# Nanobody design against the Mementomorivirus head-to-tail stopper

The target was the head-to-tail stopper of Mementomorivirus, possibly a single domain of it. The site was a surface of strands and adjoining loops, with both hydrophobic and charged side chains. All structures and binding effects here were computed, and none was measured experimentally.

Target sequence: MSAWSGTIAVEGRPTDDGRMLMPGRITWPDLPMPLREPDHGEEIGTVQTITREGDLLRATGTWNEAPEEIGLAINILGGESQFATDGAVMVVTGGRIAGVYTSENPAWPEARMDPTEPTT

Starting nanobody (VHH, 117 residues): QVQLQESGGGLVQAGGSLRLSCAASGSTFSELLMGWYRQAPGKQRELVAVIYRSATNYADSVKGRFTISRDNAKNTVYLQMDSLRPEDTAVYYCNAIGVYKLRGGYWGQGTQVTVSS

In silico complex, binder last:
């Protein structure tokens, strides 16, 4: 097993396709939870912690197999949303993280695993 | 996964109208957030209009002139563009994404709209 850390979401900043997570409103279940391949694929590891660090949702965990993609994504259940009144942005005002996935196409450029430390 | 094909672009004189179409393939079209974006030469891509189920929203620059709509039976979203201005000249892109799936969305290849003065 190998450890990973990274960013799984960014709150308070719209995606380039007009979605924004309202700061402080996204929750998550008791951990650990699975880390999966894209499109509800096979479990390849775990998510062991999630913490809010400024605008970032940061996570740590382990993986059993090296992922092909280092991008990270979430899906949300029980979500609530509304259009912003002064723009064409869909604001997600609540919900619970139901999955964490690797992704070739993350919603934010920050949403990815941190680089592994090089061997000296 | 989701494939998007835009059509209906072209050349039109100022004050004229065009209707853009975006056909989508996928299993849950009615649950997708569909949008139109545009990019003029040398500028960043900007949002024009979005639709989620029956709710719509527009960029301020197009309110009252453009109308987004969808036909779920045909898996198609439309942009009716009226009172066109030279400033509306751009490539128009269709976009689709699940609201609660926080990964990047799907984009069409774009259709050119040119408004001459």
């Amino acid at each position: 097993m190998s450890a990973w850390s990274g960013t799984i979401a960014v709150e308070g900043r719209p995606t380039d396709d007009g979605r924004m997570l309202m700061p402080g409103r996204i929750t998550w279940p008791d951990l650990p939870m699975p880390l999966r391949e894209p499109d509800h694929g096979e479990e390849i590891g775990t998510v062991q912690t999630i913490t809010r660090e400024g605008d970032l949702l940061r996570a740590t965990g382990t993986w059993n197999e090296a992922p092909e993609e280092i991008g990270l994504a979430i899906n949300i259940l029980g979500g609530e949303s509304q259009f912003a009144t002064d723009g064409a942005v869909m604001v997600v005002t609540g919900g619970r993280i139901a999955g964490v996935y690797t992704s070739e196409n993350p919603a934010w450029p920050e949403a990815r695993m941190d680089p592994t430390e090089p061997t000296t | 996964q989701v494939q998007l094909q835009e059509s209906g672009g072209g050349l039109v004189q100022a004050g004229g109208s065009l209707r853009l179409s975006c056909a989508a393939s996928g299993s849950t079209f009615s649950e997708l957030l569909m949008g139109w974006y545009r990019q003029a030469p040398g500028k960043q891509r900007e949002l024009v209009a979005v639709i989620y189920r029956s709710a719509t929203n527009y960029a301020d620059s197009v309110k009252g002139r453009f109308t987004i709509s969808r036909d779920n039976a045909k898996n198609t979203v439309y942009l009716q563009m009226d009172s066109l201005r030279p400033e509306d000249t751009a490539v128009y892109y269709c976009n689709a994404i699940g609201v609660y799936k926080l990964r990047g969305g799907y984009w069409g290849q774009g259709t050119q709209v040119t408004v001459s003065s």

Numbering runs sequentially along each chain and follows no antibody scheme. In the starting model, the binder's CDR1 and CDR2 gathered around target F83 and M90. CDR3 ran past target D17 and R19 and made backbone hydrogen bonds with target I74, I76 and N105. Mutations always refer to the binder, and each variant was built on and compared with the incumbent, the best design up to that point.

## 1. T56→L, Y100→L and G104→R

Predicted affinity fell sharply, and the starting design stayed. Binder Y100 had lain against target I76, G79, E80, S81 and V92, G104 had bonded to the backbone of target N105, and T56 had only grazed target F83. The variant could not be placed reliably, so its contacts were unknown. Losing the broad aromatic ring was one possible cause, but the mutations could not be separated.

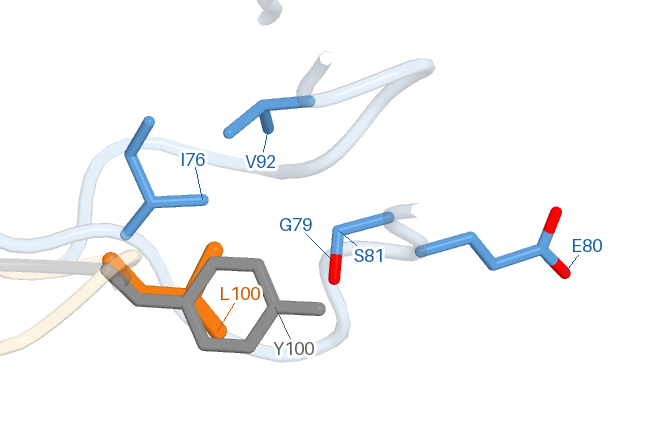
Y100→L beside target I76, G79, E80, S81 and V92, with the old side chain gray, the new one orange and target residues blue. Throughout, dashed lines are the polar contacts of just the one model drawn; the text counts only contacts that most of the models share.

## 2. L33→R, Y100→I and R103→L

This combination brought a large fall in predicted affinity and yielded no trustworthy complex. Arginine put a charge where L33 had touched hydrophobic target F83 and M90, isoleucine removed the ring at 100, and leucine could not keep the salt bridge from binder R103 to target D39. Any of these could have contributed.

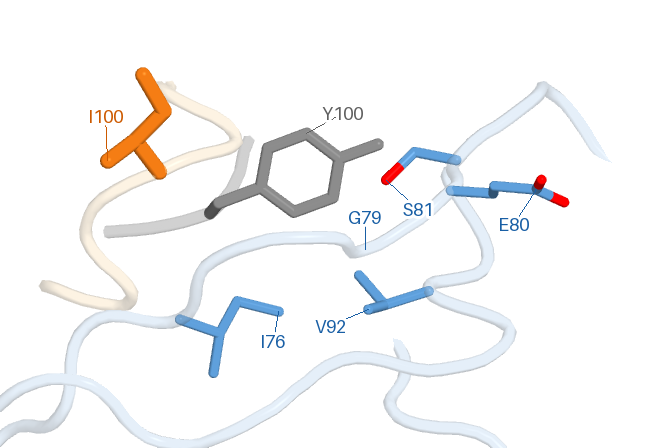
Y100→I with target I76, G79, E80, S81 and V92.

## 3. Y100→G, K101→T and G104→S

Predicted affinity again fell steeply, with the binding geometry left uncertain. Binder K101 and G104 had bonded to target R19 and N105 through their backbones, which other residues can in principle do. Glycine at 100, however, removed a widely contacting side chain altogether. All the variants so far had lost that ring, which suggested, without proving, that it mattered.

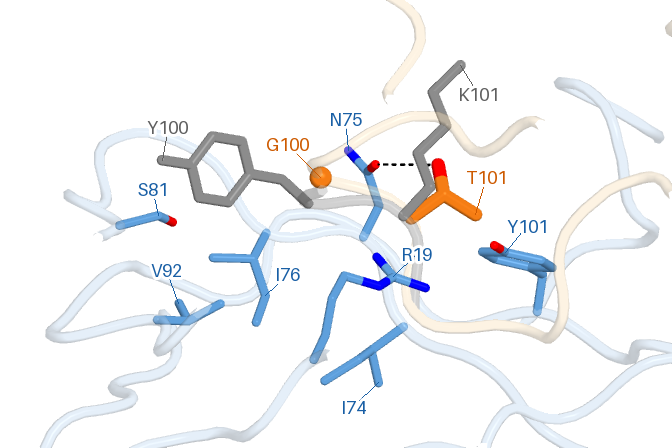
Y100→G and K101→T with target R19, I74, N75, I76, S81, V92 and Y101.

## 4. L33→M, A55→T and Y100→F

Predicted affinity rose, and this variant became the incumbent. Binder F100 kept the tyrosine's packing and its backbone bond with target I76, while giving up the hydrogen bonds to target G79 and S81. The hydroxyl therefore appeared dispensable. Binder M33 still touched target F83 and M90, and T55 still touched F83. No new contact explained the gain, and no single mutation could be credited.

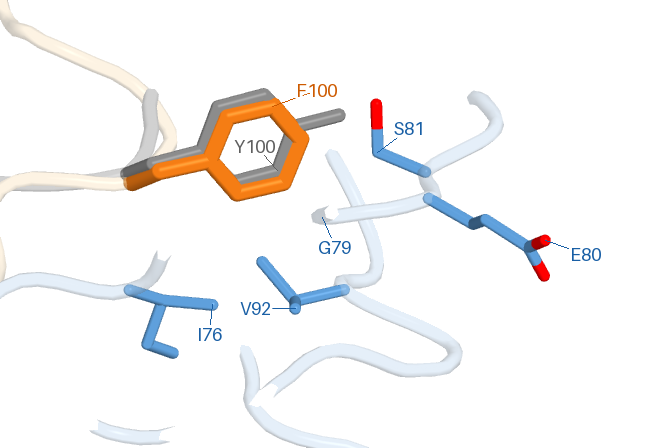
Y100→F with target I76, G79, E80, S81 and V92.

## 5. I97→V

Trimming this CDR3 side chain raised predicted affinity, and V97 was carried forward. Valine lay against target D17 and R19 just as isoleucine had. A smaller hydrophobic group may have fitted more easily beside these charged residues, though the unchanged contacts offered no direct explanation.

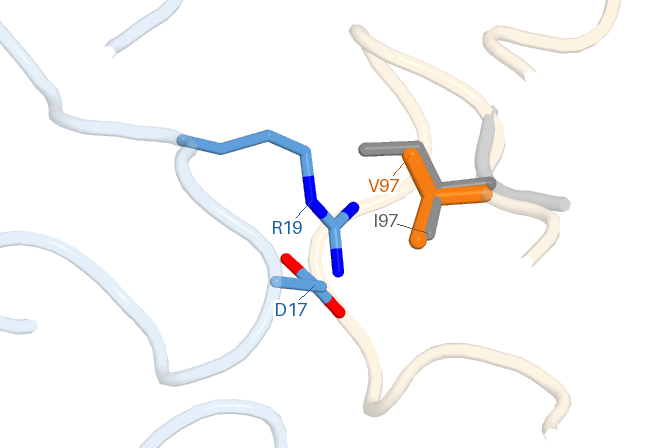
I97→V next to target D17 and R19.

## 6. L102→I

Predicted affinity was essentially unchanged, so the incumbent kept L102. Both isomers sat against target L21, I74, I76 and W108 and made a backbone hydrogen bond with I74. This hydrophobic pocket seemed indifferent to where the side chain branched.

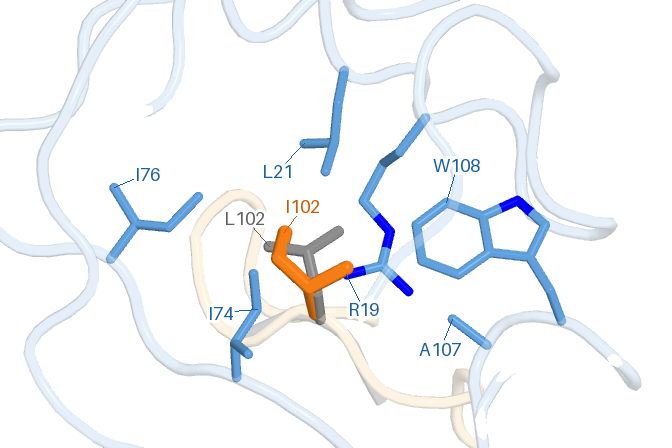
L102→I among target R19, L21, I74, I76, A107 and W108.

## 7. N57→R and G98→L

The pair produced a rise in predicted affinity and replaced the incumbent. In CDR2, N57 had rested against target F83 and G87. Arginine kept the F83 contact, reached target A88 and hydrogen-bonded to the backbone of target A84 and G87. Its long stem and donor-rich tip plausibly suited a loop that offered backbone carbonyls beside an aromatic ring.

Binder L98 simply retained the glycine's backbone bond to target R19. The visible gains were at 57, but a contribution from L98, perhaps by stiffening CDR3, could not be excluded.

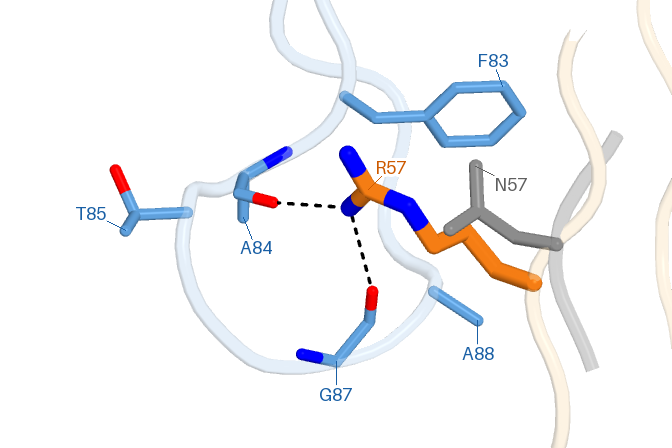
N57→R with target F83, A84, T85, G87 and A88.

## 8. M33→F, R57→L and N95→F

Predicted affinity fell heavily, and the model found no dependable placement. Leucine could not supply the bonds that R57 had made to the target backbone. Rigid rings replaced both M33, beside target F83 and M90, and N95, which had only brushed target D17. Crowding and lost polar contacts were both plausible causes.

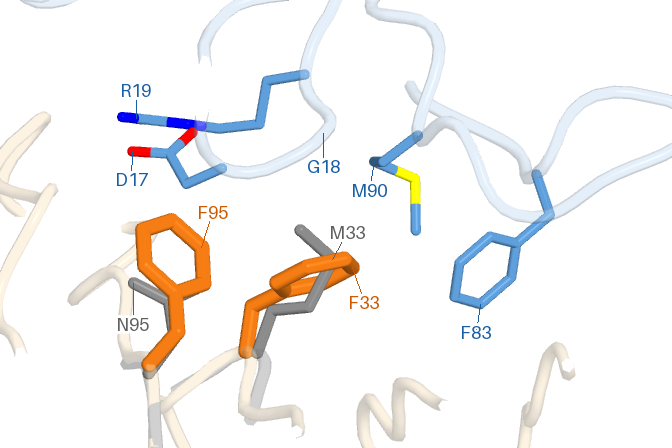
M33→F and N95→F, with the variant overlaid on the earlier design's pose, near target D17, G18, R19, F83 and M90.

## 9. M33→W

This mutation alone caused a large fall in predicted affinity. Tryptophan kept the methionine's contacts with target F83 and M90 and extended to target G18 and R19, while binder framework residue Y37 lost its hydrogen bond to the backbone of target D17. The indole was probably too bulky for a space that had accommodated leucine and methionine, so touching more of the target brought no benefit.

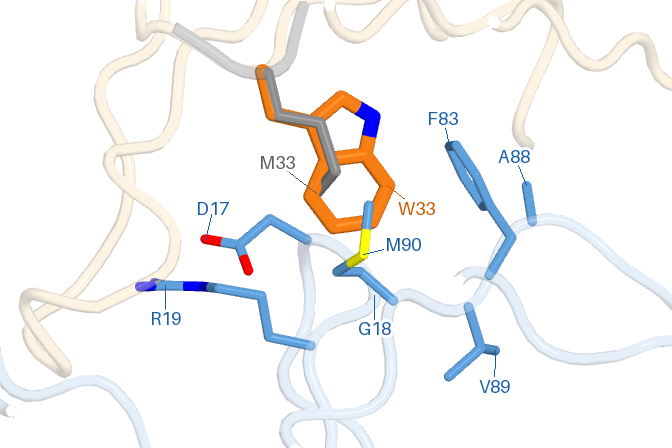
M33→W with target D17, G18, R19, F83, A88, V89 and M90.

## 10. R57→S and R103→Y

Predicted affinity fell, and the incumbent stood. The short serine touched and hydrogen-bonded to target G87 but lost the arginine's contacts with target F83, A84 and A88. Binder Y103 kept the backbone bond to target R19, and the earlier salt bridge to target D39 was already absent in the incumbent. The contacts pointed toward lost reach at 57, although the tyrosine may have shared the cost.

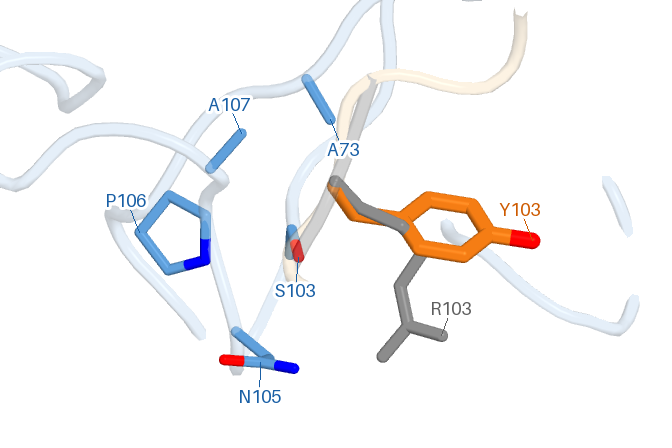
R103→Y near target A73, S103, N105, P106 and A107.

## 11. L102→M

Methionine left predicted affinity about level and was not adopted. It kept the leucine's contacts with target L21, I74 and W108 and the backbone bond with I74, but exchanged target I76 for R19. Binder M33 and V99 also picked up interactions with R19. A flexible hydrophobic chain apparently served the pocket about as well as leucine.

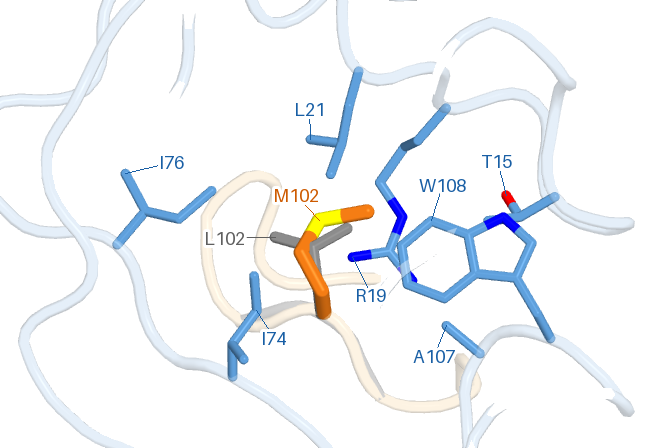
L102→M among target T15, R19, L21, I74, I76, A107 and W108.

## 12. L102→A

With alanine here, predicted affinity fell sharply. The backbone bond with target I74 survived, as did contact with I74 and W108, but the methyl group reached neither target L21 nor I76. Since methionine had given up I76 without evident cost, the likelier explanation was an underfilled pocket, including the lost reach to L21.

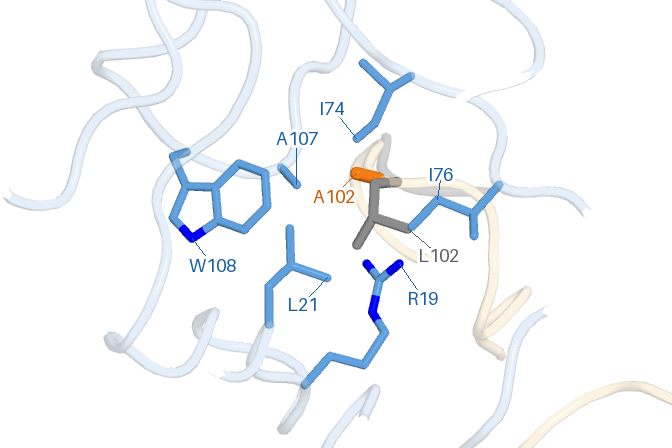
L102→A among target R19, L21, I74, I76, A107 and W108.

## 13. R57→N and G105→N

A large fall in predicted affinity followed. Back at asparagine, binder position 57 touched target F83 and G87 but lost the A88 contact and its bonds to the loop backbone. The new binder N105 touched and hydrogen-bonded to target D17, replacing the glycine's backbone bond, and binder V99 gained a backbone bond to target R19. These gains evidently did not offset losing the arginine, the glycine's conformational freedom, or both.

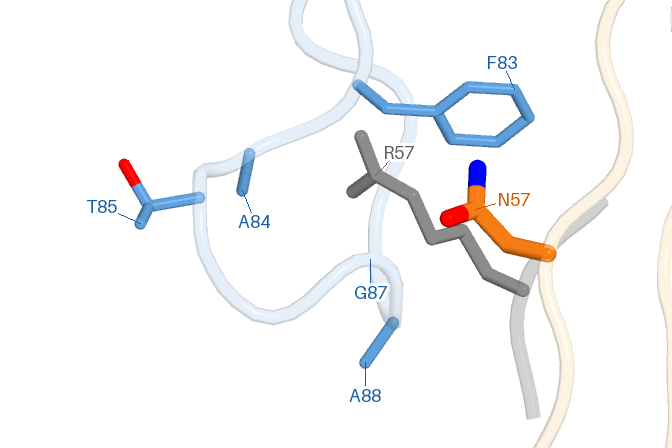
R57→N with target F83, A84, T85, G87 and A88.

## 14. R57→N and G104→F

Predicted affinity fell far below the incumbent's. This time binder N57 touched target F83 and A88 and bonded to the G87 backbone, lacking only the arginine's bond to A84. Binder F104 kept the backbone bond with target N105 and added packing against it. Such modest contact changes did not explain the size of the fall. CDR3 may have needed glycine at 104, but that mutation was not tested alone.

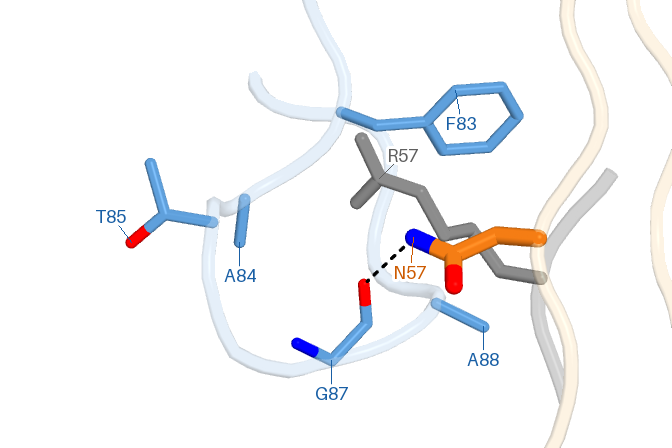
R57→N beside target F83, A84, T85, G87 and A88.

## 15. L102→W

Predicted affinity held roughly steady, and leucine remained. Tryptophan preserved the leucine's contacts and spread to target T15, R19, M20, V92 and A107, while binder Y37 lost its bond to the target D17 backbone. The pocket thus accepted a much larger residue without rewarding it, perhaps because the extra packing was offset by adjustments elsewhere.

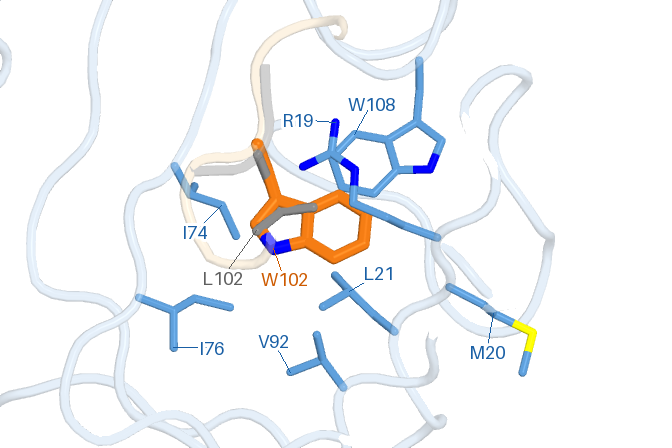
L102→W among target R19, M20, L21, I74, I76, V92 and W108.

## 16. V50→Y and V99→M

These enlargements sent predicted affinity steeply down. Binder V50 had touched only target F83, whereas tyrosine also reached A88 and bonded to the backbone of target A88, V89 and M90. Binder M99 added target R19 to the valine's M90 contact. Meanwhile binder M33 and Y52 lost target F83, and R57 lost A88. The added bulk seemed to displace neighbours from a well-packed patch, though neither mutation was isolated.

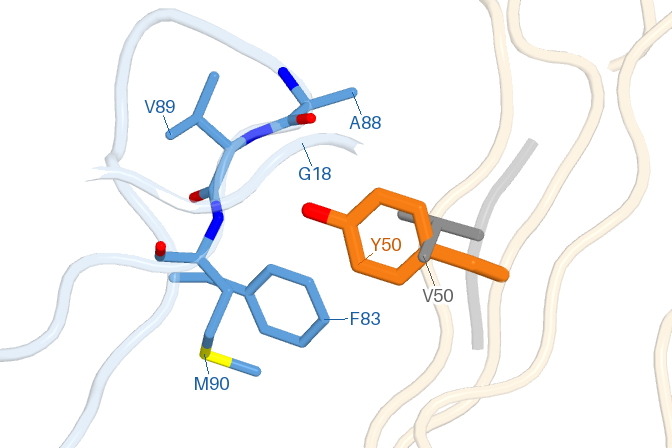
V50→Y with target G18, F83, A88, V89 and M90.

## 17. R57→W, L98→P and K101→S

The fall in predicted affinity was large, leaving the incumbent in place. Binder W57 kept target F83 and A88 and gained packing and a backbone bond at T85, but lost the bonds to A84 and G87. Binder P98 and S101 retained backbone bonds to target R19, which L102 now also touched. Binder M33 and Y52 lost target F83, and Y37 lost its bond to D17. This suggested a shifted interface, which the bulky indole or the restrictive proline could have caused.

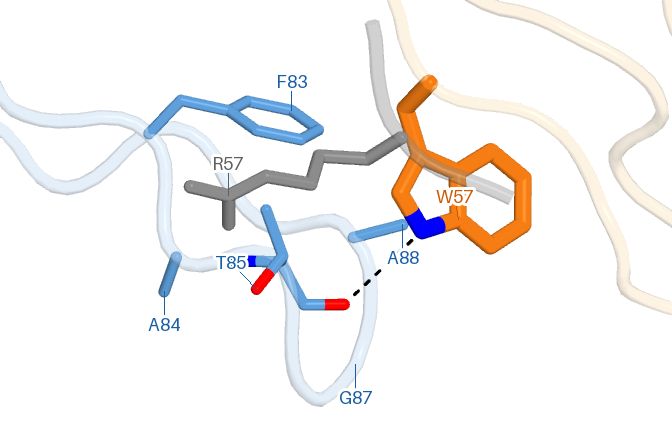
R57→W with target F83, A84, T85, G87 and A88.

## Final design

The best design was variant 7, carrying L33→M, A55→T, N57→R, I97→V, G98→L and Y100→F. Its predicted affinity was far above that of the start, and its interface was modelled with confidence.

Final sequence: QVQLQESGGGLVQAGGSLRLSCAASGSTFSELMMGWYRQAPGKQRELVAVIYRSTTRYADSVKGRFTISRDNAKNTVYLQMDSLRPEDTAVYYCNAVLVFKLRGGYWGQGTQVTVSS

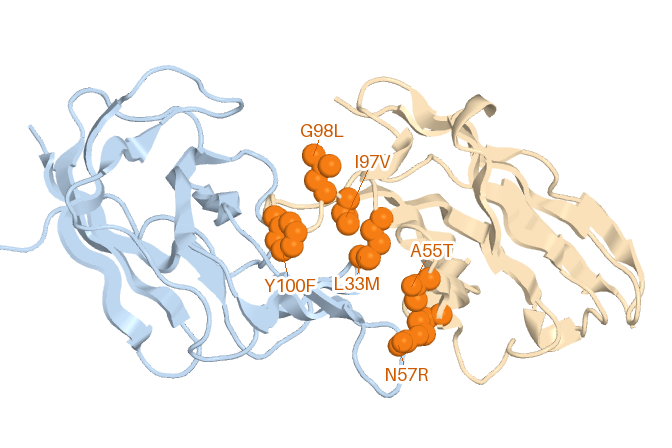
The final complex, with the target pale blue, the binder pale orange and side chains that differ from the start as orange spheres.

## What the target wants from a binder

The predictions favored a hydrophobic anchor on each side of target I76. At binder 100 this was an aromatic ring lying along target G79 to S81 and V92, with no apparent need for a hydroxyl. At binder 102 it was a side chain large enough to reach target L21: leucine, isoleucine, methionine and tryptophan performed alike, while alanine fared much worse.

Around target F83 and M90, the models favored the fit of binder M33, V50, Y52, T55 and V99, with a long hydrogen-bond donor, R57, reaching the target's A84 to G87 loop. Beside target D17 and R19, valine was preferred to isoleucine at binder 97.

The predictions argued against tryptophan at 33 and a very small residue at 102. Less certainly, since these came only in combinations, they disfavored removing the ring at 100, replacing R57, enlarging 50 or 99, and substituting the glycines at 104 and 105, whose backbones bonded to target N105 and D17.